The target is a chorismate mutase from Actinomycetota, and the starting design is an 89-residue minibinder. Nothing here was measured in a laboratory: all structures and binding effects are computed.

Target sequence: MSVPPEVCRLRAELTELDERLVEAVNRRLELVLELRHVKEAHGLGFLDPAREEWLRSHLETVNRGPLSADGVRELLAEVLALTKREVGRTSL

Starting design: PSLEEILEDIEGDPKLQEMVKEMEELVKAGKVEAAEEKLNEILMFVFKKFQKYVAKAESREEKIAILKLPGAAMNEFDIYFLELIKENQ

The two are predicted to dock like this:
Amino acid sequence: MSVPPEVCRLRAELTELDERLVEAVNRRLELVLELRHVKEAHGLGFLDPAREEWLRSHLETVNRGPLSADGVRELLAEVLALTKREVGRTSL
Amino acid sequence: PSLEEILEDIEGDPKLQEMVKEMEELVKAGKVEAAEEKLNEILMFVFKKFQKYVAKAESREEKIAILKLPGAAMNEFDIYFLELIKENQ
Repeated sequence: MSVPPEVCRLRAELTELDERLVEAVNRRLELVLELRHVKEAHGLGFLDPAREEWLRSHLETVNRGPLSADGVRELLAEVLALTKREVGRTSL
Repeated sequence: PSLEEILEDIEGDPKLQEMVKEMEELVKAGKVEAAEEKLNEILMFVFKKFQKYVAKAESREEKIAILKLPGAAMNEFDIYFLELIKENQ
């Protein structure tokens, strides 16, 4: 094999990390679906703009890098957008 | 200021107390949708008050500590609102 052993190790670590990343997003989606269900049972709307702004500020503040502050904002925006699309797809 | 002083300043804010009373009156009147809109205004007001303290904080650790408070406060308001809705069914 022409691939260096250290490349193989890093690829394995990235695969494992990517699996945990997807699992974290799935767990987040489960919590969001449960929250939506509870809110719908009480006739409440799903939007929570103050909490989304708080979450953005909090994640930017706790972030230690190497991801930039702009990177944190982009990541959160994509997770929120994806979550809203997936919640719409799983609407029963 | 200490975290306790920040909490006291926000909890004692007359504007917040007025908004909470308005929300309570809307719930009692059966105006659930309007009451939820008032709750959203309350949550945003609370977050913005905490943000003023975050901006004044000198260290990252202080900012993190302050930012944990609005998350907990929003949870308390959400719980209180749900209890109000339940009590006025």

The binder meets the target with its third and fourth helices. Its Met44, Phe47, Leu67, Pro70 and Met74 cover the target helix around Trp54, while its Asn75 and Asp78 engage the target's Arg51. On one side, binder Glu36, Phe81 and Leu82 meet the target's Leu44 loop. On the other, binder Arg60, Lys63 and Ile64 reach the target's Thr61 and Val62. Each mutant carries swaps in the binder and is compared with the best design so far.

How would you describe the impact on binding of glutamate in place of Lys63, tyrosine in place of Ile64, histidine in place of Asn75 and glutamate in place of Asp78?

Prediction: Strongly negative, most likely. The old residues touched the target's Thr61 and Val62 and made a hydrogen bond and salt bridge to its Arg51. The mutant cannot be placed reliably, and no single swap can be blamed.

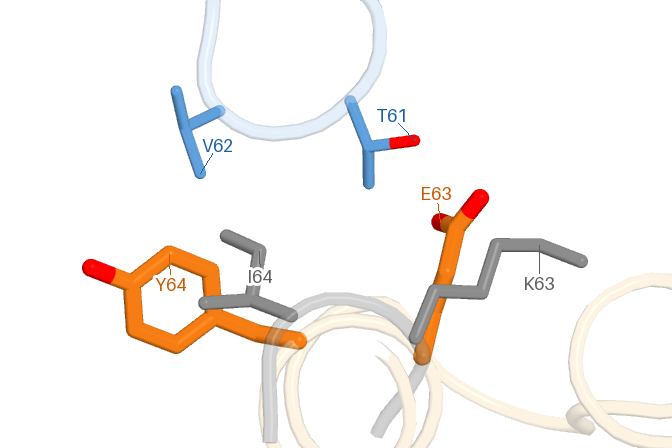
Tyrosine for Ile64 and glutamate for Lys63 beside Thr61 and Val62, with old side chains gray, new ones orange and target residues blue. Here and below, any dashes link polar atoms that lie close in one sampled model; the description keeps to bonds found in a majority of the models.

Should I prioritize leucine in place of both Phe47 and Asn75?

Prediction: No, binding falls, and the binder's position becomes uncertain. Phe47 lay against the target's Glu53, Trp54 and Ser57. Leucine cannot reproduce Asn75's hydrogen bond to target Arg51, which may contribute.

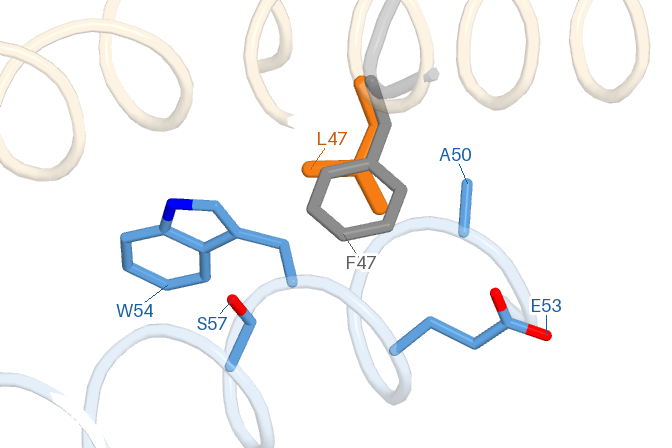
Leucine for Phe47, overlaid on the earlier pose, near target Glu53, Trp54 and Ser57.

True or false: tyrosine in place of Gln51 would cost the binder some binding.

Prediction: False; binding is retained. The ring turns a glancing contact with target Ser57 into a firmer one, without evident benefit, so Gln51 stays.

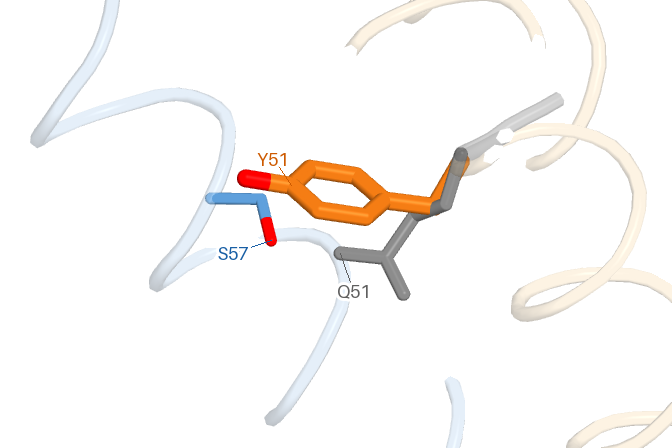
Tyrosine for Gln51 beside target Ser57.

Before I order valine in place of Met44 and methionine in place of Phe47, do they hurt binding?

Prediction: Yes, binding suffers, and no dependable pose emerges. Met44 spanned the target's Pro49, Ala50 and Glu53. Short, branched valine may lack that reach, though the second swap clouds the cause.

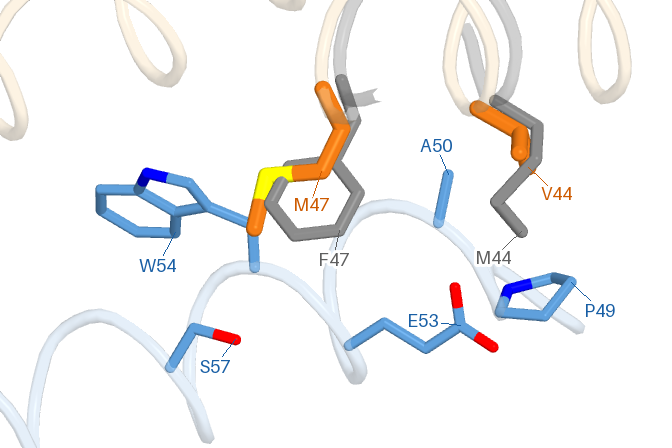
Valine for Met44 and methionine for Phe47 near target Pro49, Glu53 and Trp54.

What is the impact of phenylalanine in place of Asn40, threonine in place of Arg60, glutamate in place of Lys63 and leucine in place of Met74?

Prediction: Very negative, most likely, with no reliable placement. Arg60 bonded to the target backbone at Thr61 and Val62, and Met74 covered target Ala50, Arg51 and Trp54. Shortening both could weaken two patches at once.

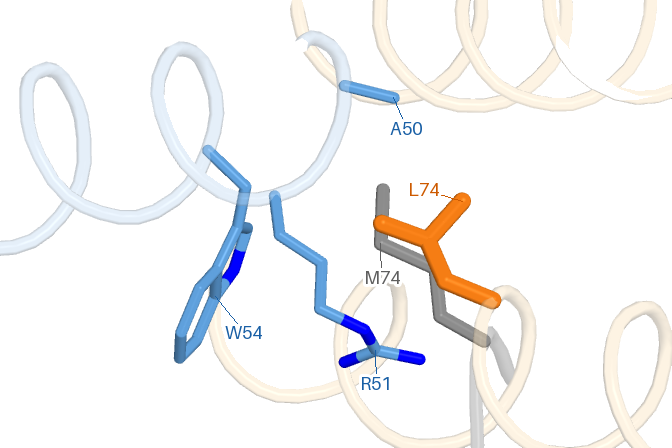
Leucine for Met74 near target Ala50, Arg51 and Trp54.

Does arginine in place of Lys63 deserve priority?

Prediction: Not particularly; binding is about unchanged. Arginine keeps the positive charge but only brushes target Thr61, suggesting that close contact here matters little. Lys63 stays.

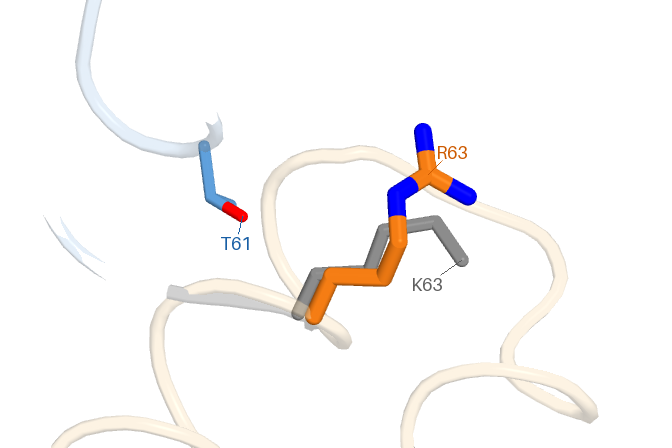
Arginine for Lys63 beside target Thr61.

True or false: methionine in place of Arg60 would weaken binding.

Prediction: True, binding is lost, along with a well-defined pose. Methionine removes a like charge near target Arg64, but cannot donate hydrogen bonds to the backbone of target Thr61 and Val62. Those bonds probably outweigh the repulsion.

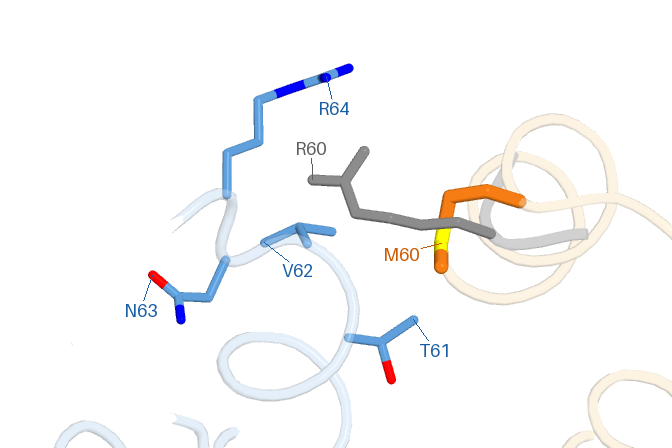
Methionine for Arg60 near target Thr61, Val62 and Arg64.

Before I order arginine in place of Lys63, valine in place of both Ile64 and Asn75, and lysine in place of Phe81, do they hurt binding?

Prediction: Yes, severely, and the pose is unresolved. Arginine was tolerated alone, so suspicion falls on the others, which shrink the partner of target Val62, remove a hydrogen bond donor and acceptor beside target Arg51, and put charge where a ring met target Leu44.

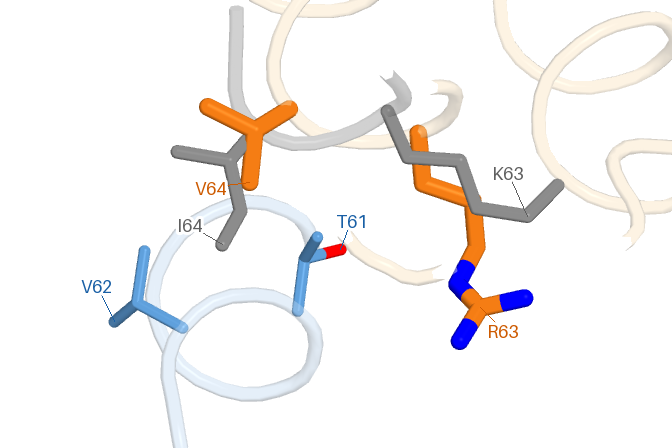
Valine for Ile64 and arginine for Lys63 near target Thr61 and Val62.

How would you describe the effect of isoleucine in place of Leu43 and alanine in place of Leu67?

Prediction: Negative, most likely. Alanine keeps the backbone hydrogen bond to target Trp54 and the contact with Thr61, but no longer reaches Ser57. New packing of Ile43 against target Ala50, and of binder Lys68 against target His58, evidently does not compensate.

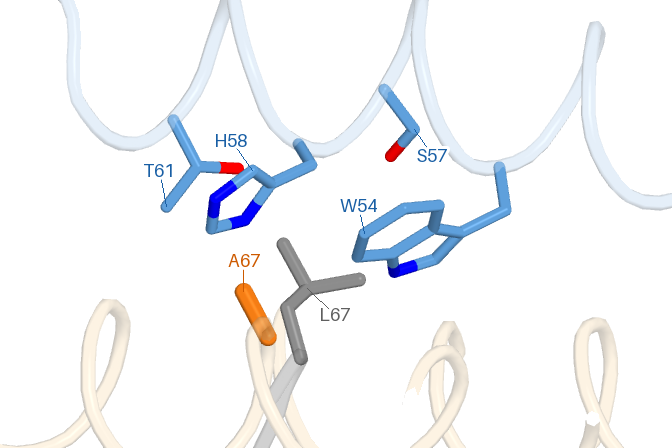
Alanine for Leu67 near target Trp54, Ser57 and Thr61.

Should I prioritize glutamine in place of Glu36, methionine in place of Phe47, arginine in place of Lys63 and glutamate in place of Phe81?

Prediction: No, binding falls sharply, and the binder has no trustworthy placement. Phe81 offered the target's Leu44 a nonpolar surface that glutamate would replace poorly, although that swap is not isolated.

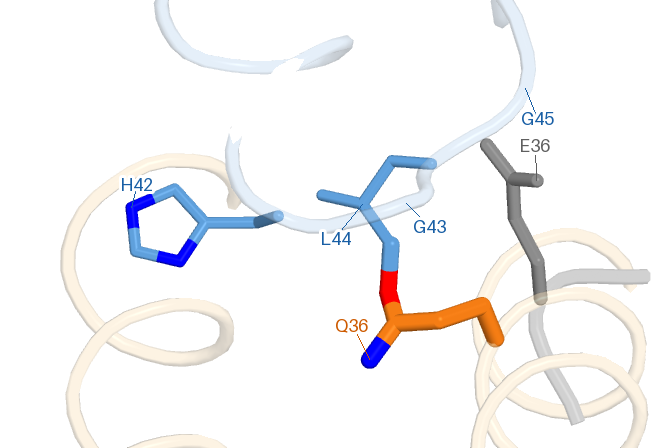
Glutamine for Glu36 near target Leu44 and Gly45.

True or false: threonine in place of Phe47 would cost some binding.

Prediction: False; binding holds about level. Threonine still touches the target's Glu53 and Trp54. It loses Ser57, but binder Gln51 now hydrogen-bonds to target Glu53 and Ser57, perhaps compensating. The ring therefore seems dispensable, though Phe47 stays.

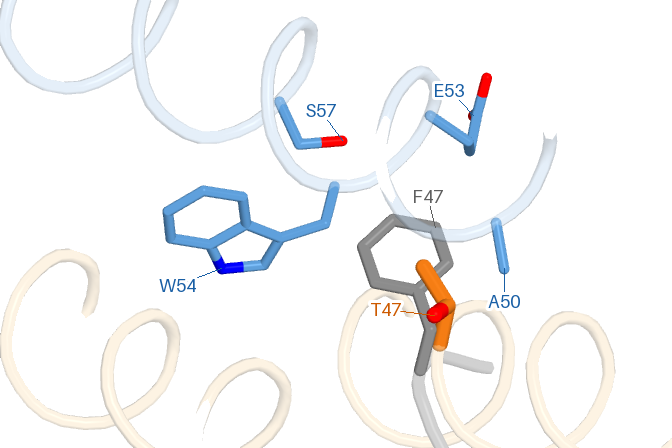
Threonine for Phe47 near target Glu53, Trp54 and Ser57.

Before I put alanine in place of Pro70 on the order sheet, does it hurt binding?

Prediction: No, it helps, and this becomes the best design so far. The contacts do not explain why: alanine only grazes target Trp54, and binder Arg60 loses its packing against target Val62. Removing a proline may let the fourth helix form more regularly.

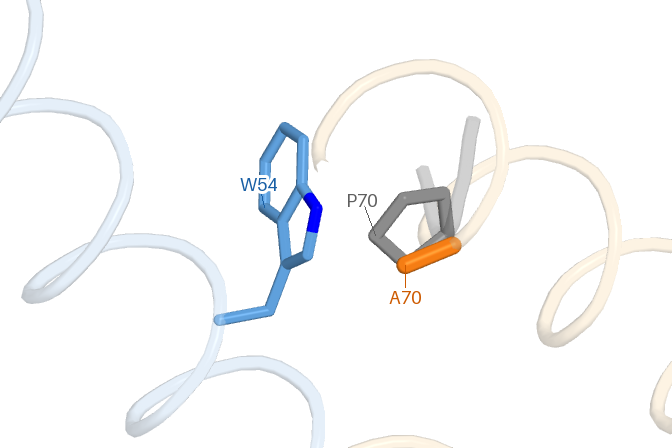
Alanine for Pro70 beside target Trp54.

What is the impact of methionine in place of Leu67 and glutamine in place of Gly71?

Prediction: Negligible, most likely. Methionine keeps the backbone bond and trades target Thr61 for packing against Trp54 and His58, while glutamine also settles against Trp54. More contact with this tryptophan brings no clear gain, and neither swap is kept.

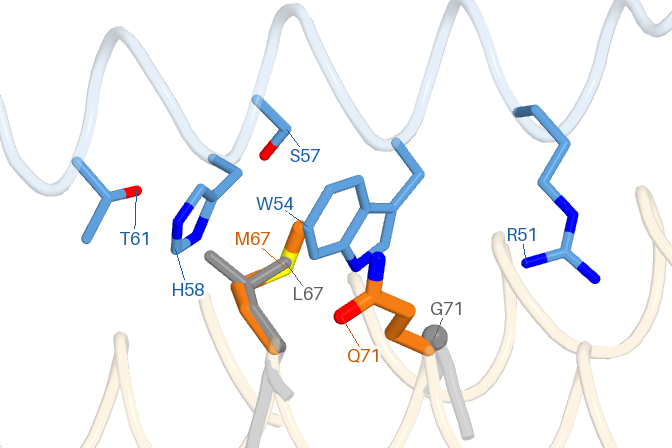
Methionine for Leu67 and glutamine for Gly71 around target Trp54 and His58.

Should I prioritize aspartate in place of both Glu36 and Asn75, glycine in place of Leu67 and lysine in place of Ala70?

Prediction: No, binding drops steeply, leaving the pose in doubt. Glycine removes the side chain that met target Ser57 and Thr61 and may loosen the helix, while lysine could crowd target Trp54. The causes cannot be separated.

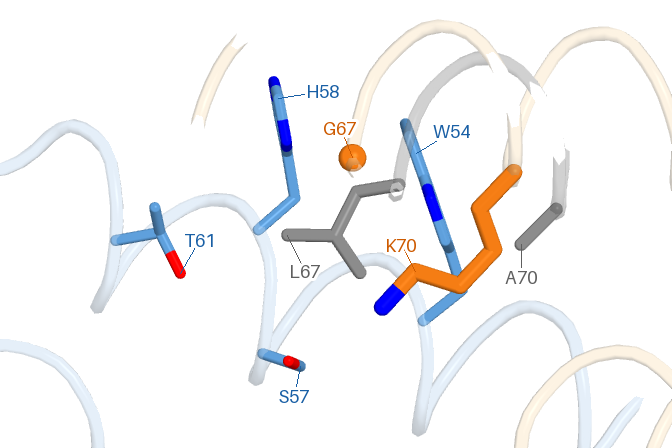
Glycine for Leu67 and lysine for Ala70 near target Trp54, Ser57 and Thr61.

True or false: glutamine in place of both Glu36 and Asn40, leucine in place of Ile85 and glutamate in place of Lys86 would cost some binding.

Prediction: False; binding improves, and all four carry forward. Gln36 preserves the contact with target Leu44 and the hydrogen bond to Gly45's backbone. Gln40 skims more of the target, adding Asp48 and Ala50. Leu85 and Glu86 newly brush target His42, Leu85 also reaches Leu44, and binder Gln51 bonds to target Ser57. Several small gains may add up.

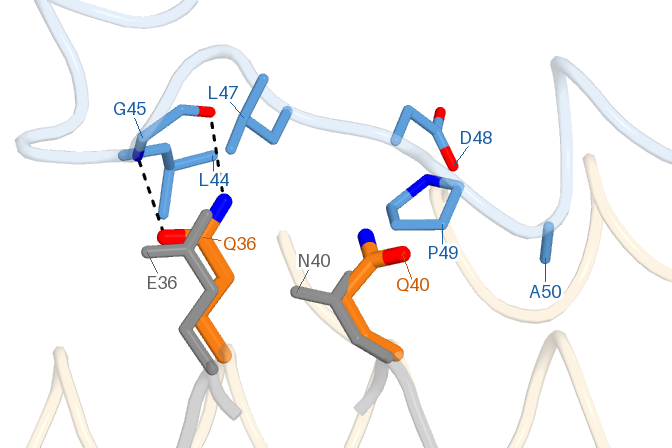
Glutamine for Glu36 and Asn40 near target Leu44, Gly45 and Asp48.

Before I order asparagine in place of both Gln36 and Arg60, methionine in place of Leu43 and aspartate in place of Glu86, do they hurt binding?

Prediction: Yes, binding suffers. The shorter Asn36 loses the bond to target Gly45, and Asp86 falls away from target His42. Asn60 bonds to the backbone of target Thr61 but gives up Arg64, while Met43 makes only light contact. Lost reach is a plausible cause.

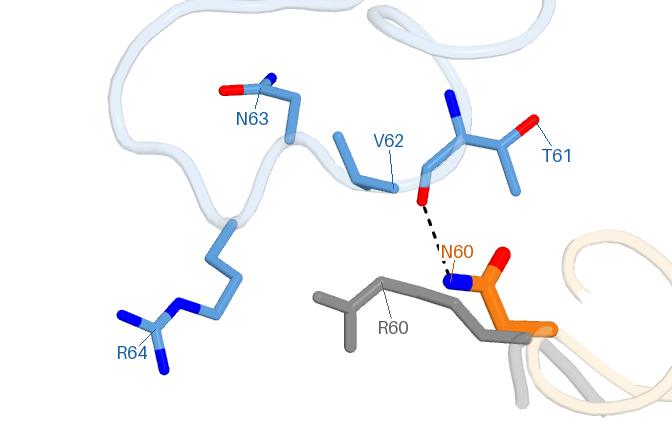
Asparagine for Arg60 near target Thr61, Val62 and Arg64.

How would you describe the impact of phenylalanine in place of Leu43?

Prediction: Negative, most likely. The ring presses against target Ala50, which leucine only skimmed, and contacts appear with target Asp48 and His58. However, binder Met44 loses target Pro49, suggesting that the ring disturbs a neighbour's fit.

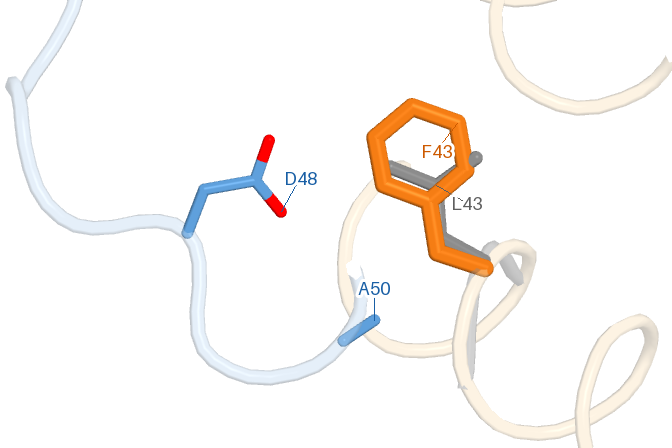
Phenylalanine for Leu43 near target Asp48 and Ala50.

Do glycine in place of Asp78 and tyrosine in place of Leu82 deserve priority?

Prediction: Not particularly; binding stays about the same, and the pair is set aside. Glycine removes a like charge near target Asp48, and tyrosine keeps the contact with target His42. Binder Gln40 and Leu85 gain contacts, but Met74 and Asn75 both lose target Arg51, so the effects may cancel.

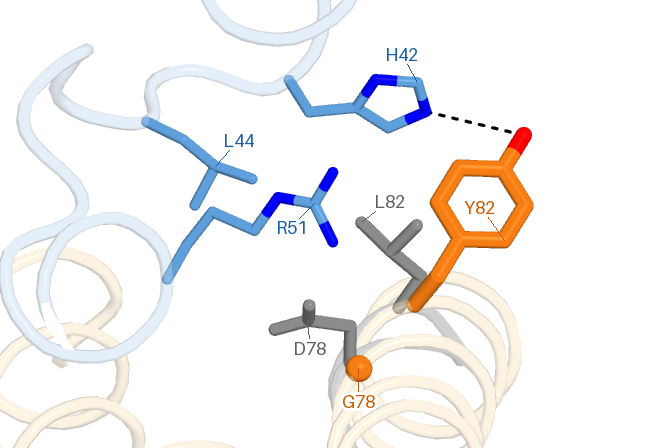
Tyrosine for Leu82 and glycine for Asp78 near target His42, Leu44 and Arg51.

True or false: leucine in place of Glu33 and tyrosine in place of Leu82 would cost some binding.

Prediction: False; binding rises, and both are kept. Glu33 had no steady partner, whereas leucine nestles against target Leu44. Tyr82 touches both target His42 and Leu44, and binder Val32 and Leu85 join this patch. Enclosing Leu44 in nonpolar surface probably helps, though neither swap is tested alone.

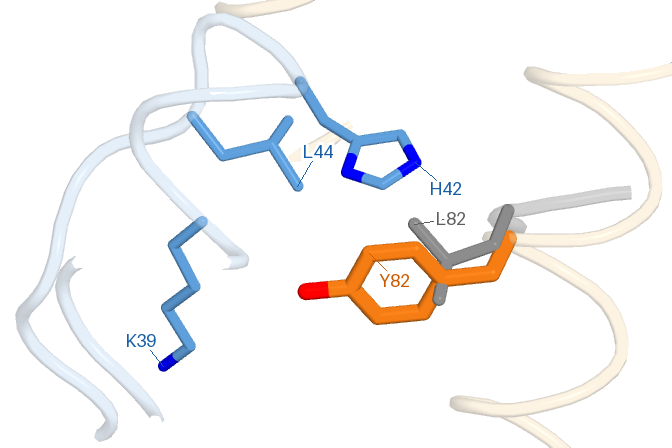
Tyrosine for Leu82 near target Lys39, His42 and Leu44.

This last mutant is the best overall, with a confidently modelled interface and far better predicted binding than the start. It carries Leu33, Gln36, Gln40, Ala70, Tyr82, Leu85 and Glu86.

Final design: PSLEEILEDIEGDPKLQEMVKEMEELVKAGKVLAAQEKLQEILMFVFKKFQKYVAKAESREEKIAILKLAGAAMNEFDIYFYELLEENQ

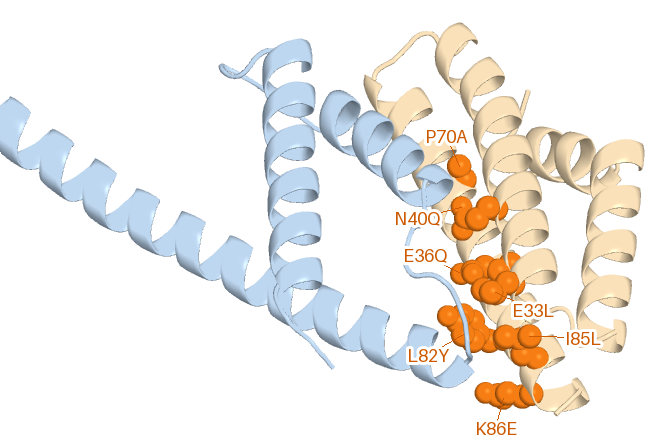
The final complex, with the target pale blue, the binder pale orange and changed side chains as orange spheres.

The predictions favor surrounding the target's Leu44 and His42 with nonpolar or aromatic side chains at binder positions 32, 33, 81, 82 and 85. Nearby, glutamines at 36 and 40 have the length to hydrogen-bond to target Gly45 and Asp48. Along the target's Trp54 helix, the favored design keeps Met44, Leu67 and Met74, with phenylalanine or threonine at 47, alanine at 70 and Asn75 facing target Arg51. At the far end, it keeps Arg60 for backbone bonding and Ile64 against target Val62.

The predictions argue against methionine at 60, proline at 70 and phenylalanine at 43. Less certainly, since these swaps come only in groups, they discourage charge at 81 and shorter side chains at 36, 44 and 67.